The target is a YubB ferredoxin-like domain-containing protein from Bacteroidales: MPNWAFTSYVVTGEKKEVCDLYEKMKSLEERDGSLVKNAFGRTWLGNLVTLLGGSWEKVFCRGWWSNLRKDCDDGALRFDTESAWAELKDVRQFLQSKYPSLNIYFQSEEPGMAIYETNDGDGEYFPERIKVDHREDGDEYFETWEEVYEHVTGITGVCVSSYGELCAATKAYNKEHPENCIYFNEFKTVEE

The starting design is a 64-residue minibinder: MTEKERKEEIYREVVKMWKEAMKKAKNKRQAEMVDDLLRYLTQQVQAGNKTYEEAREAFEEILE

Structure prediction before any mutation:
Amino acid sequence: MPNWAFTSYVVTGEKKEVCDLYEKMKSLEERDGSLVKNAFGRTWLGNLVTLLGGSWEKVFCRGWWSNLRKDCDDGALRFDTESAWAELKDVRQFLQSKYPSLNIYFQSEEPGMAIYETNDGDGEYFPERIKVDHREDGDEYFETWEEVYEHVTGITGVCVSSYGELCAATKAYNKEHPENCIYFNEFKTVEE
Amino acid sequence: MTEKERKEEIYREVVKMWKEAMKKAKNKRQAEMVDDLLRYLTQQVQAGNKTYEEAREAFEEILE
């Protein structure tokens, strides 16, 4: 069984190309059944690859999209995916081959292998680069380490004001709360 | 039964179907599709969009 990656996407580019991609994906959501005759449903990425003239057998498309929307203010197309092992690099490359103007930004997390990645190096679309997991409080995302220190101070009751103190406080807390640990991960910028 | 317990029971039932389907997978591509169906069908049954029988049929269909 694969580990599952959760990815957010922001697509920018020429208005015509962004709108066309949005309309294609929307048409698949509104269809009476899955475009590809199989059991994967309407939002399987293989349907999008097929609609745009590609081969789902050759493009790594093991995932589903959700939360499809187009922003009225900036015209960006946004959606999320759940996919086997990793974010959908092959789908990004395929879409760019069909729509040459597109820039496809992502931030992706795969907790099973602790893979936290983004291609949004400037933080324009994904400025929150630090994830803190705490089972009872759920997941929270932060832009800065100072915000993380404040958050963990609130959870642990121990003053945290540096990275070293963060590590020490979480280690001590987790020893006393093995069923409700605190974990944190930083999204790294990947080169493409 | 709690919502968490209900979702866990559904997962266990779909895993039984997945185990049977995996025994019948003829190649790597089919095995990957069967693995992906475990994730998808569990979510669909949990959401009330599919019955157990519909999930079982989906595993059979993907193997054709």
């Amino acid at each position: 069984m694969p580990n599952w990656a959760f990815t957010s996407y922001v697509v920018t580019g020429e208005k015509k190309e962004v709108c066309d991609l949005y309309e294609k994906m929307k048409s698949l959501e509104e269809r009476d059944g899955s475009l590809v005759k199989n059991a994967f449903g309407r939002t399987w990425l293989g349907n999008l690859v097929t609609l745009l003239g590609g081969s789902w057998e050759k493009v790594f498309c093991r995932g589903w999209w959700s939360n499809l929307r187009k922003d009225c203010d900036d015209g960006a197309l946004r959606f999320d995916t759940e996919s086997a092992w990793a974010e959908l690099k092959d789908v990004r490359q395929f879409l760019q081959s069909k729509y040459p103007s597109l820039n496809i930004y992502f931030q992706s997390e795969e907790p099973g292998m602790a893979i936290y990645e983004t291609n949004d190096g400037d933080g324009e679309y994904f400025p929150e680069r630090i994830k803190v997991d705490h089972r009872e409080d759920g997941d929270e995302y932060f832009e800065t380490w100072e915000e993380v220190y404040e958050h963990v101070t609130g959870i642990t009751g121990v003053c945290v004001s540096s990275y070293g103190e963060l590590c020490a406080a979480t280690k001590a807390y987790n020893k006393e709360h093995p069923e409700n640990c605190i974990y944190f991960n930083e999204f790294k910028t990947v080169e493409e | 039964m709690t919502e968490k317990e209900r979702k866990e029971e559904i997962y266990r039932e779909v895993v039984k179907m997945w185990k049977e389907a995996m025994k019948k997978a003829k190649n790597k591509r089919q095995a990957e599709m069967v693995d992906d169906l475990l994730r998808y069908l569990t979510q669909q049954v949990q959401a009330g969009n599919k019955t157990y029988e519909e999930a079982r049929e989906a595993f059979e269909e993907i193997l054709e």

The site combines the target's strand residues Trp4, Phe6, Trp64, Glu82 and Ala84 with its loop residues Met1, Pro2, Lys37 to Gly41, Trp44, Trp56, Glu57 and Arg62. The binder meets it mainly through helix 2. All structures and binding changes here are computed, not measured. Each mutant is compared with the parent, the best design so far.

Is p.Tyr11Phe/p.Leu38Arg/p.Tyr40Phe worth making? Probably not; binding is predicted to fall. Binder position 11, in helix 1, loses its faint touch on target Met1. In helix 2, the new arginine still rests on Met1, and the new phenylalanine still meets target Phe40 and Trp64. With so little changed, the contacts do not explain the drop.

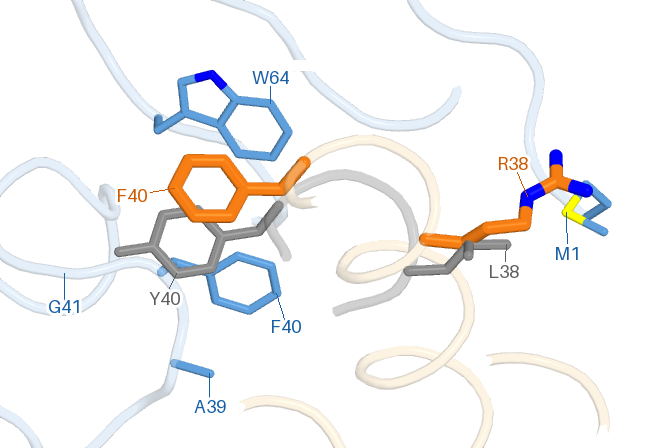
Mutations p.Tyr40Phe/p.Leu38Arg near target Met1, Phe40 and Trp64, with old side chains gray, new ones orange and target residues blue. Here and below, any dashes link polar atoms that lie close in one sampled model; the text counts only contacts that most of the models share.

What is the binding outcome of p.Tyr11Trp/p.Ala58Asn? A large predicted reduction, with no reliable placement of the binder. The parent's Tyr11 only grazes target Met1, and its Ala58, in helix 3, grazes target Ala39. Both replacements are bigger, so crowding is possible.

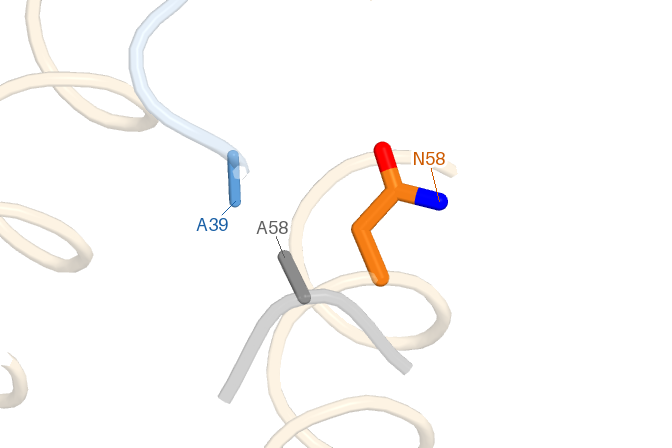
Mutation p.Ala58Asn beside target Ala39, overlaid on the parent's pose.

True or false: p.Leu37Ile/p.Arg39Gln strengthens predicted binding. False; it gets much weaker, and the bound arrangement becomes uncertain. In the parent's helix 2, Leu37 lies against target Ala39 and Phe40, while Arg39 rests on target Trp4 and forms a salt bridge with target Glu82. Glutamine lacks that charge, and isoleucine suits helices less well; either could matter.

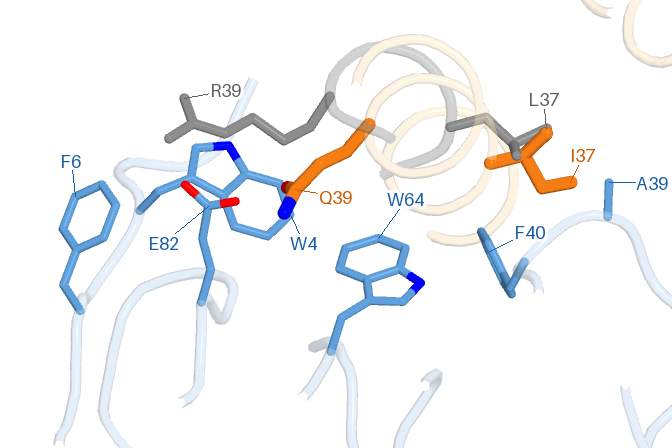
Mutations p.Arg39Gln/p.Leu37Ile near target Trp4, Phe40 and Glu82, overlaid on the parent's pose.

Could you tell me whether p.Met33Val/p.Asp36Asn/p.Gln43Lys loses or gains affinity? It loses a great deal of predicted affinity, leaving no trustworthy pose. In the parent's helix 2, Met33 covers target Phe40 and Trp56, Asp36 meets target Trp4 and Phe40 and pairs with Arg62, and Gln43 hydrogen-bonds to target Glu82. Valine's shorter reach and asparagine's missing charge are plausible costs.

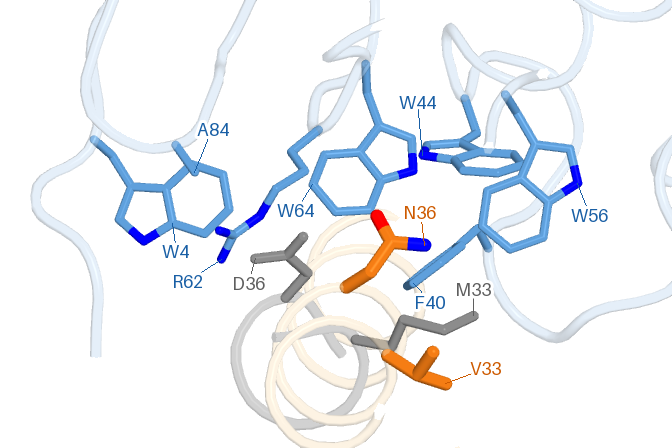
Mutations p.Asp36Asn/p.Met33Val near target Phe40, Trp56 and Arg62, overlaid on the parent's pose.

Would p.Leu38Phe/p.Arg39Met/p.Ala58Ile pay off? Probably not; predicted binding falls steeply and the binder's position is unresolved. Methionine cannot reproduce the salt bridge from binder Arg39 to target Glu82. The other mutations add bulk beside target Met1 and Ala39, which may also contribute.

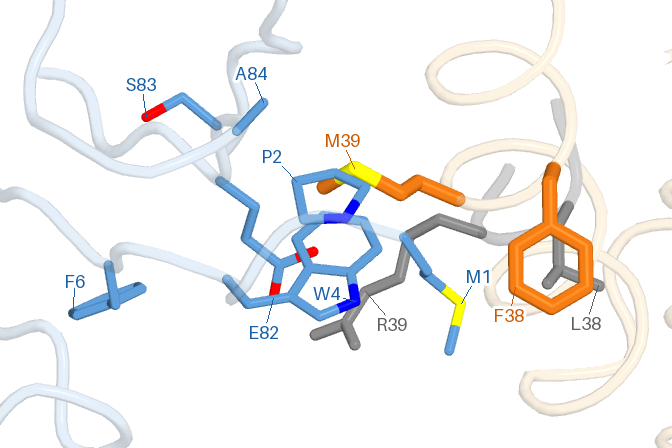
Mutations p.Arg39Met/p.Leu38Phe near target Met1, Trp4 and Glu82.

How does binding respond to p.Tyr11Glu/p.Arg29Trp/p.Tyr40His? With a large predicted reduction and no dependable complex. The parent's Tyr11 merely brushes target Met1, as its helix 2 Arg29 does target Trp56 and Glu57. Its Tyr40 sits against target Phe40 and Trp64, an aromatic patch that the smaller, more polar histidine may fit poorly.

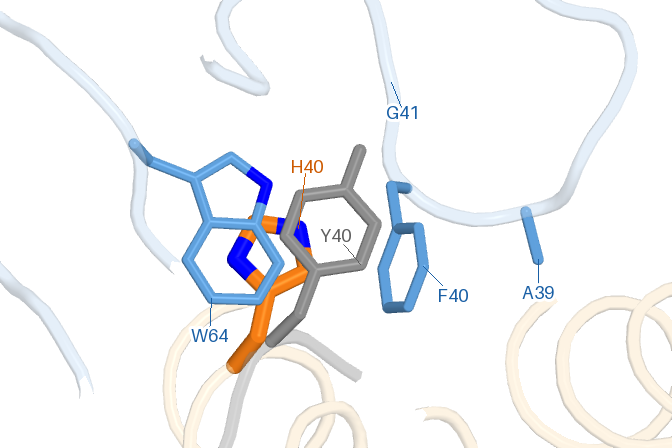
Mutation p.Tyr40His beside target Phe40 and Trp64.

True or false: p.Lys7Asn/p.Glu32Trp/p.Gln43Lys improves predicted binding. True, and this mutant becomes the parent. Binder position 32, in helix 2, gives up a salt bridge with target Arg62, but tryptophan's broad ring keeps touching that residue and also reaches target Phe40 and Trp56. Binder Lys43 turns the hydrogen bond with target Glu82 into a salt bridge. Position 7, in helix 1, has no lasting contact either way. The aromatic packing and new charge pair probably help, though neither is tested alone.

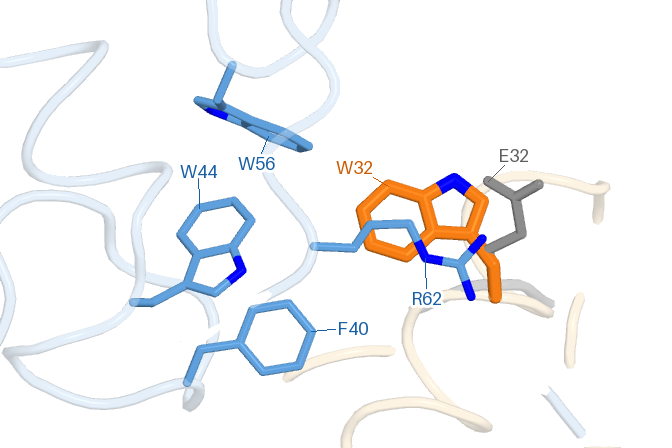
Mutation p.Glu32Trp among target Phe40, Trp56 and Arg62.

Please, does p.Trp32Glu/p.Met33Glu/p.Glu61Leu gain or lose affinity? It is predicted to lose affinity. Binder Glu32 recovers the salt bridge with target Arg62 but leaves Phe40 and Trp56. Binder position 33 keeps target Phe40 while losing Asn38 and Trp56. Position 61, in helix 3, touches target Ala39 as before, and binder Asp35 gains a hydrogen bond to target Met1's backbone. These polar gains apparently cannot repay the lost nonpolar packing.

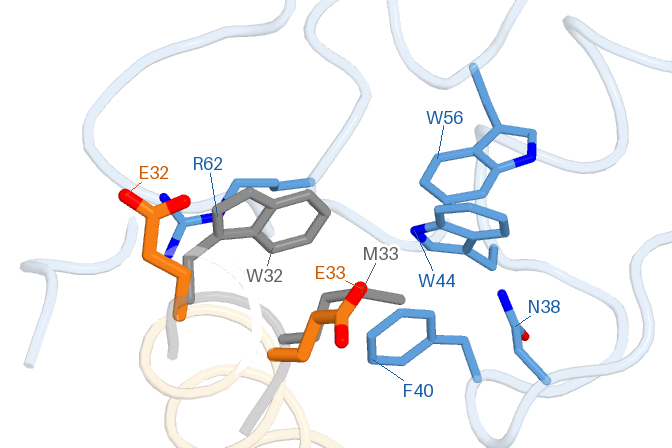
Mutations p.Trp32Glu/p.Met33Glu near target Phe40, Trp56 and Arg62.

Is p.Asp36Leu/p.Leu37Phe worth a try? Probably not; a sharp fall in binding is predicted, without a credible pose. Leucine cannot replace binder Asp36's charge pairing with target Arg62, and phenylalanine may be too bulky where binder Leu37 meets target Phe40.

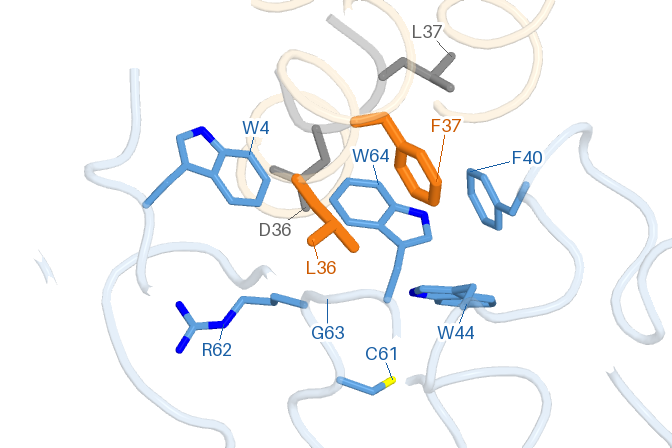
Mutations p.Asp36Leu/p.Leu37Phe near target Trp4, Phe40 and Arg62.

What does p.Asp35Phe/p.Leu38Lys do to binding? It brings a predicted reduction. In helix 2, binder Phe35 lies against target Met1 and Pro2 just as aspartate does, while binder Lys38 loses leucine's hold on Met1. A charged side chain may be a poorer partner for that methionine, even though arginine stays in contact.

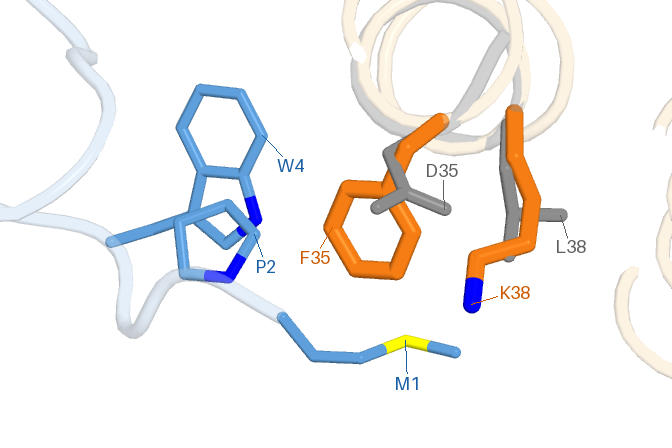
Mutations p.Asp35Phe/p.Leu38Lys near target Met1 and Pro2.

True or false: p.Arg29Gln/p.Trp32Pro/p.Leu38Phe tightens modelled binding. False; it weakens greatly. This parent's Arg29 rests on target Trp56 and forms a salt bridge with Glu57; glutamine does neither. Binder Pro32 only skims target Arg62, abandons Phe40 and Trp56, and may distort helix 2. Binder Met33 also loses Trp56. Binder Phe38 stays on target Met1, but new contacts from binder Asp35 to Met1's backbone and binder Tyr40 to target Gly41 evidently do not compensate.

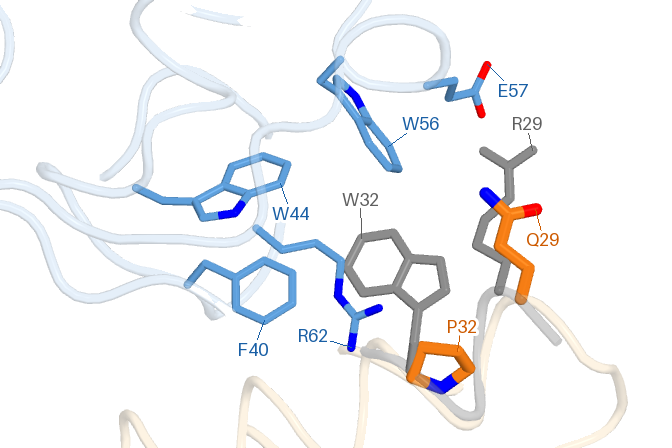
Mutations p.Trp32Pro/p.Arg29Gln near target Trp56, Glu57 and Arg62.

Can you say whether p.Arg29His/p.Lys43His loses or gains affinity? It loses heavily in the prediction. Binder His29 still touches target Trp56 and Glu57, and His43 hardly reaches target Glu82, but neither keeps its salt bridge. Histidine is shorter and mostly neutral, which probably makes it a poor partner for these glutamates.

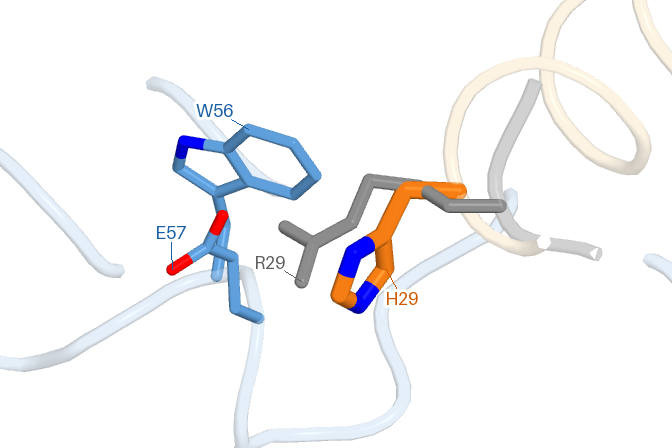
Mutation p.Arg29His beside target Trp56 and Glu57.

Is p.Leu37Gln/p.Arg39Tyr/p.Lys43Leu a useful change? Probably not; expected binding drops sharply, and no convincing pose emerges. The mutations remove both positive partners of target Glu82 and put a polar group where binder Leu37 meets target Phe40. Either loss could be responsible.

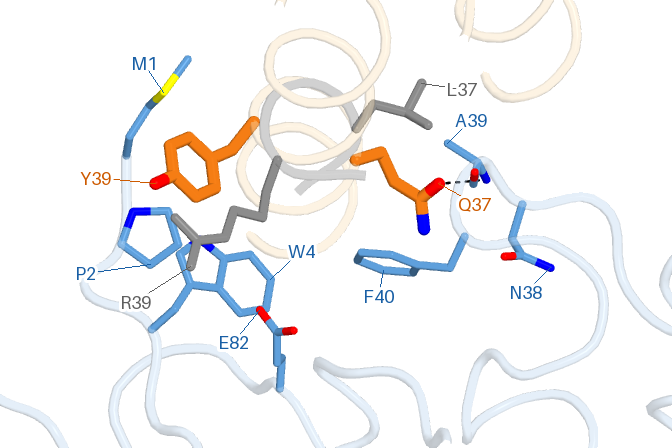
Mutations p.Leu37Gln/p.Arg39Tyr near target Trp4, Phe40 and Glu82.

What happens to binding with p.Lys4Met/p.Asp36Asn/p.Glu61Ser? A large predicted reduction, with the binder's placement in doubt. The mutations remove the charges behind two parent salt bridges, helix 1 Lys4 to target Glu136 and Asp36 to target Arg62, and shorten the side chain touching target Ala39. Every mutant replacing binder Asp36 fares badly, suggesting that its charge matters, although other mutations always accompany the change.

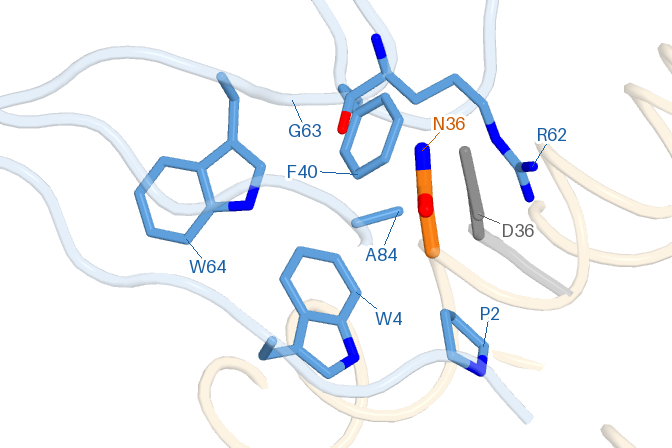
Mutation p.Asp36Asn near target Trp4, Phe40 and Arg62.

True or false: p.Trp32Glu/p.Met33Phe raises predicted affinity. False; it falls a long way, and the pose is unreliable. The parent's Trp32 and Met33 together cover target Phe40 and Trp56. Glutamate removes the large ring, and rigid phenylalanine may not fit where flexible methionine does. Earlier designs with Glu32 keep a pose, which casts some suspicion on Phe33.

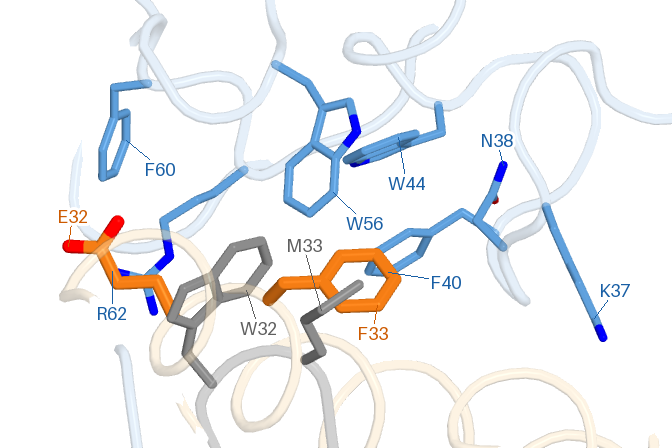
Mutations p.Trp32Glu/p.Met33Phe near target Phe40, Trp56 and Arg62.

Would you tell me whether p.Ala58Gly/p.Glu61Leu loses or gains affinity? It gains predicted affinity, and both mutations are kept. Binder position 58 still only grazes target Ala39, while Leu61 keeps that contact and adds target Asn38. Leucine may fit this loop better than glutamate, and glycine may make room. Leu61 also appears in an earlier, weaker mutant, so it does not guarantee a gain.

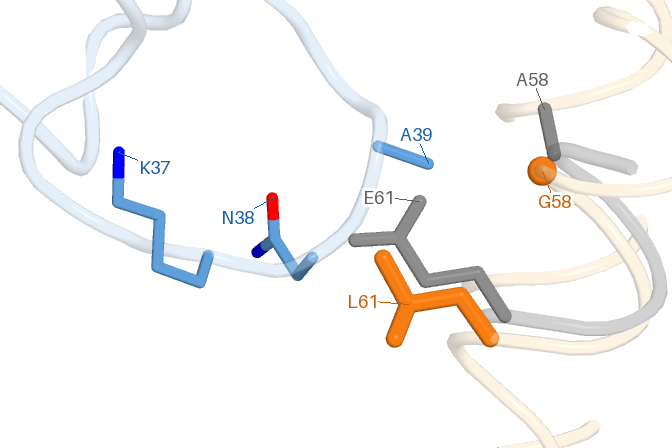
Mutations p.Glu61Leu/p.Ala58Gly beside target Asn38 and Ala39.

That mutant is the best design overall, with a confidently modelled interface and far better predicted binding than the start. It carries p.Lys7Asn/p.Glu32Trp/p.Gln43Lys/p.Ala58Gly/p.Glu61Leu: MTEKERNEEIYREVVKMWKEAMKKAKNKRQAWMVDDLLRYLTKQVQAGNKTYEEAREGFELILE

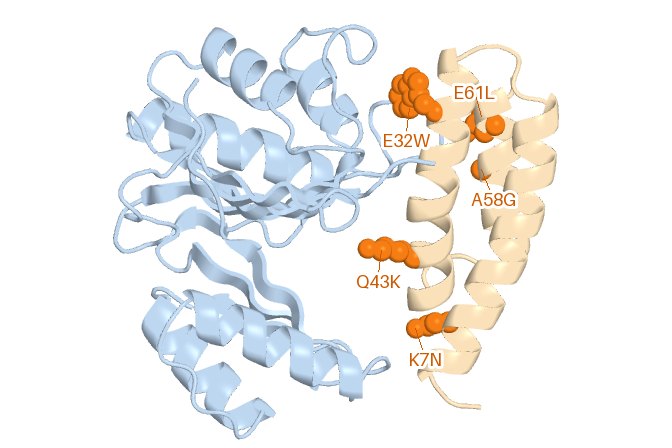
The final complex, with the target pale blue, the binder pale orange and side chains that differ from the start as orange spheres.

The predictions favor a binder whose helix 2 covers the target's aromatic residues and answers the charges around them. That means a broad ring and a flexible nonpolar chain, Trp32 and Met33, over target Phe40 and Trp56, with binder Leu37 and Tyr40 also on Phe40. Binder Asp36 supplies a negative charge for target Arg62. Long, positive side chains face the target's glutamates: Arg29 for Glu57, and Arg39 and Lys43 for Glu82. At the edges, binder Trp18 and Leu38 rest on target Met1, Leu61 and Ile62 meet target Asn38, and position 58 stays small.

The predictions disfavor neutralizing those charge partners, putting polar residues at binder positions 33 and 37, placing proline in helix 2, and enlarging position 58. Because every mutant combines mutations, each single-position preference remains an inference.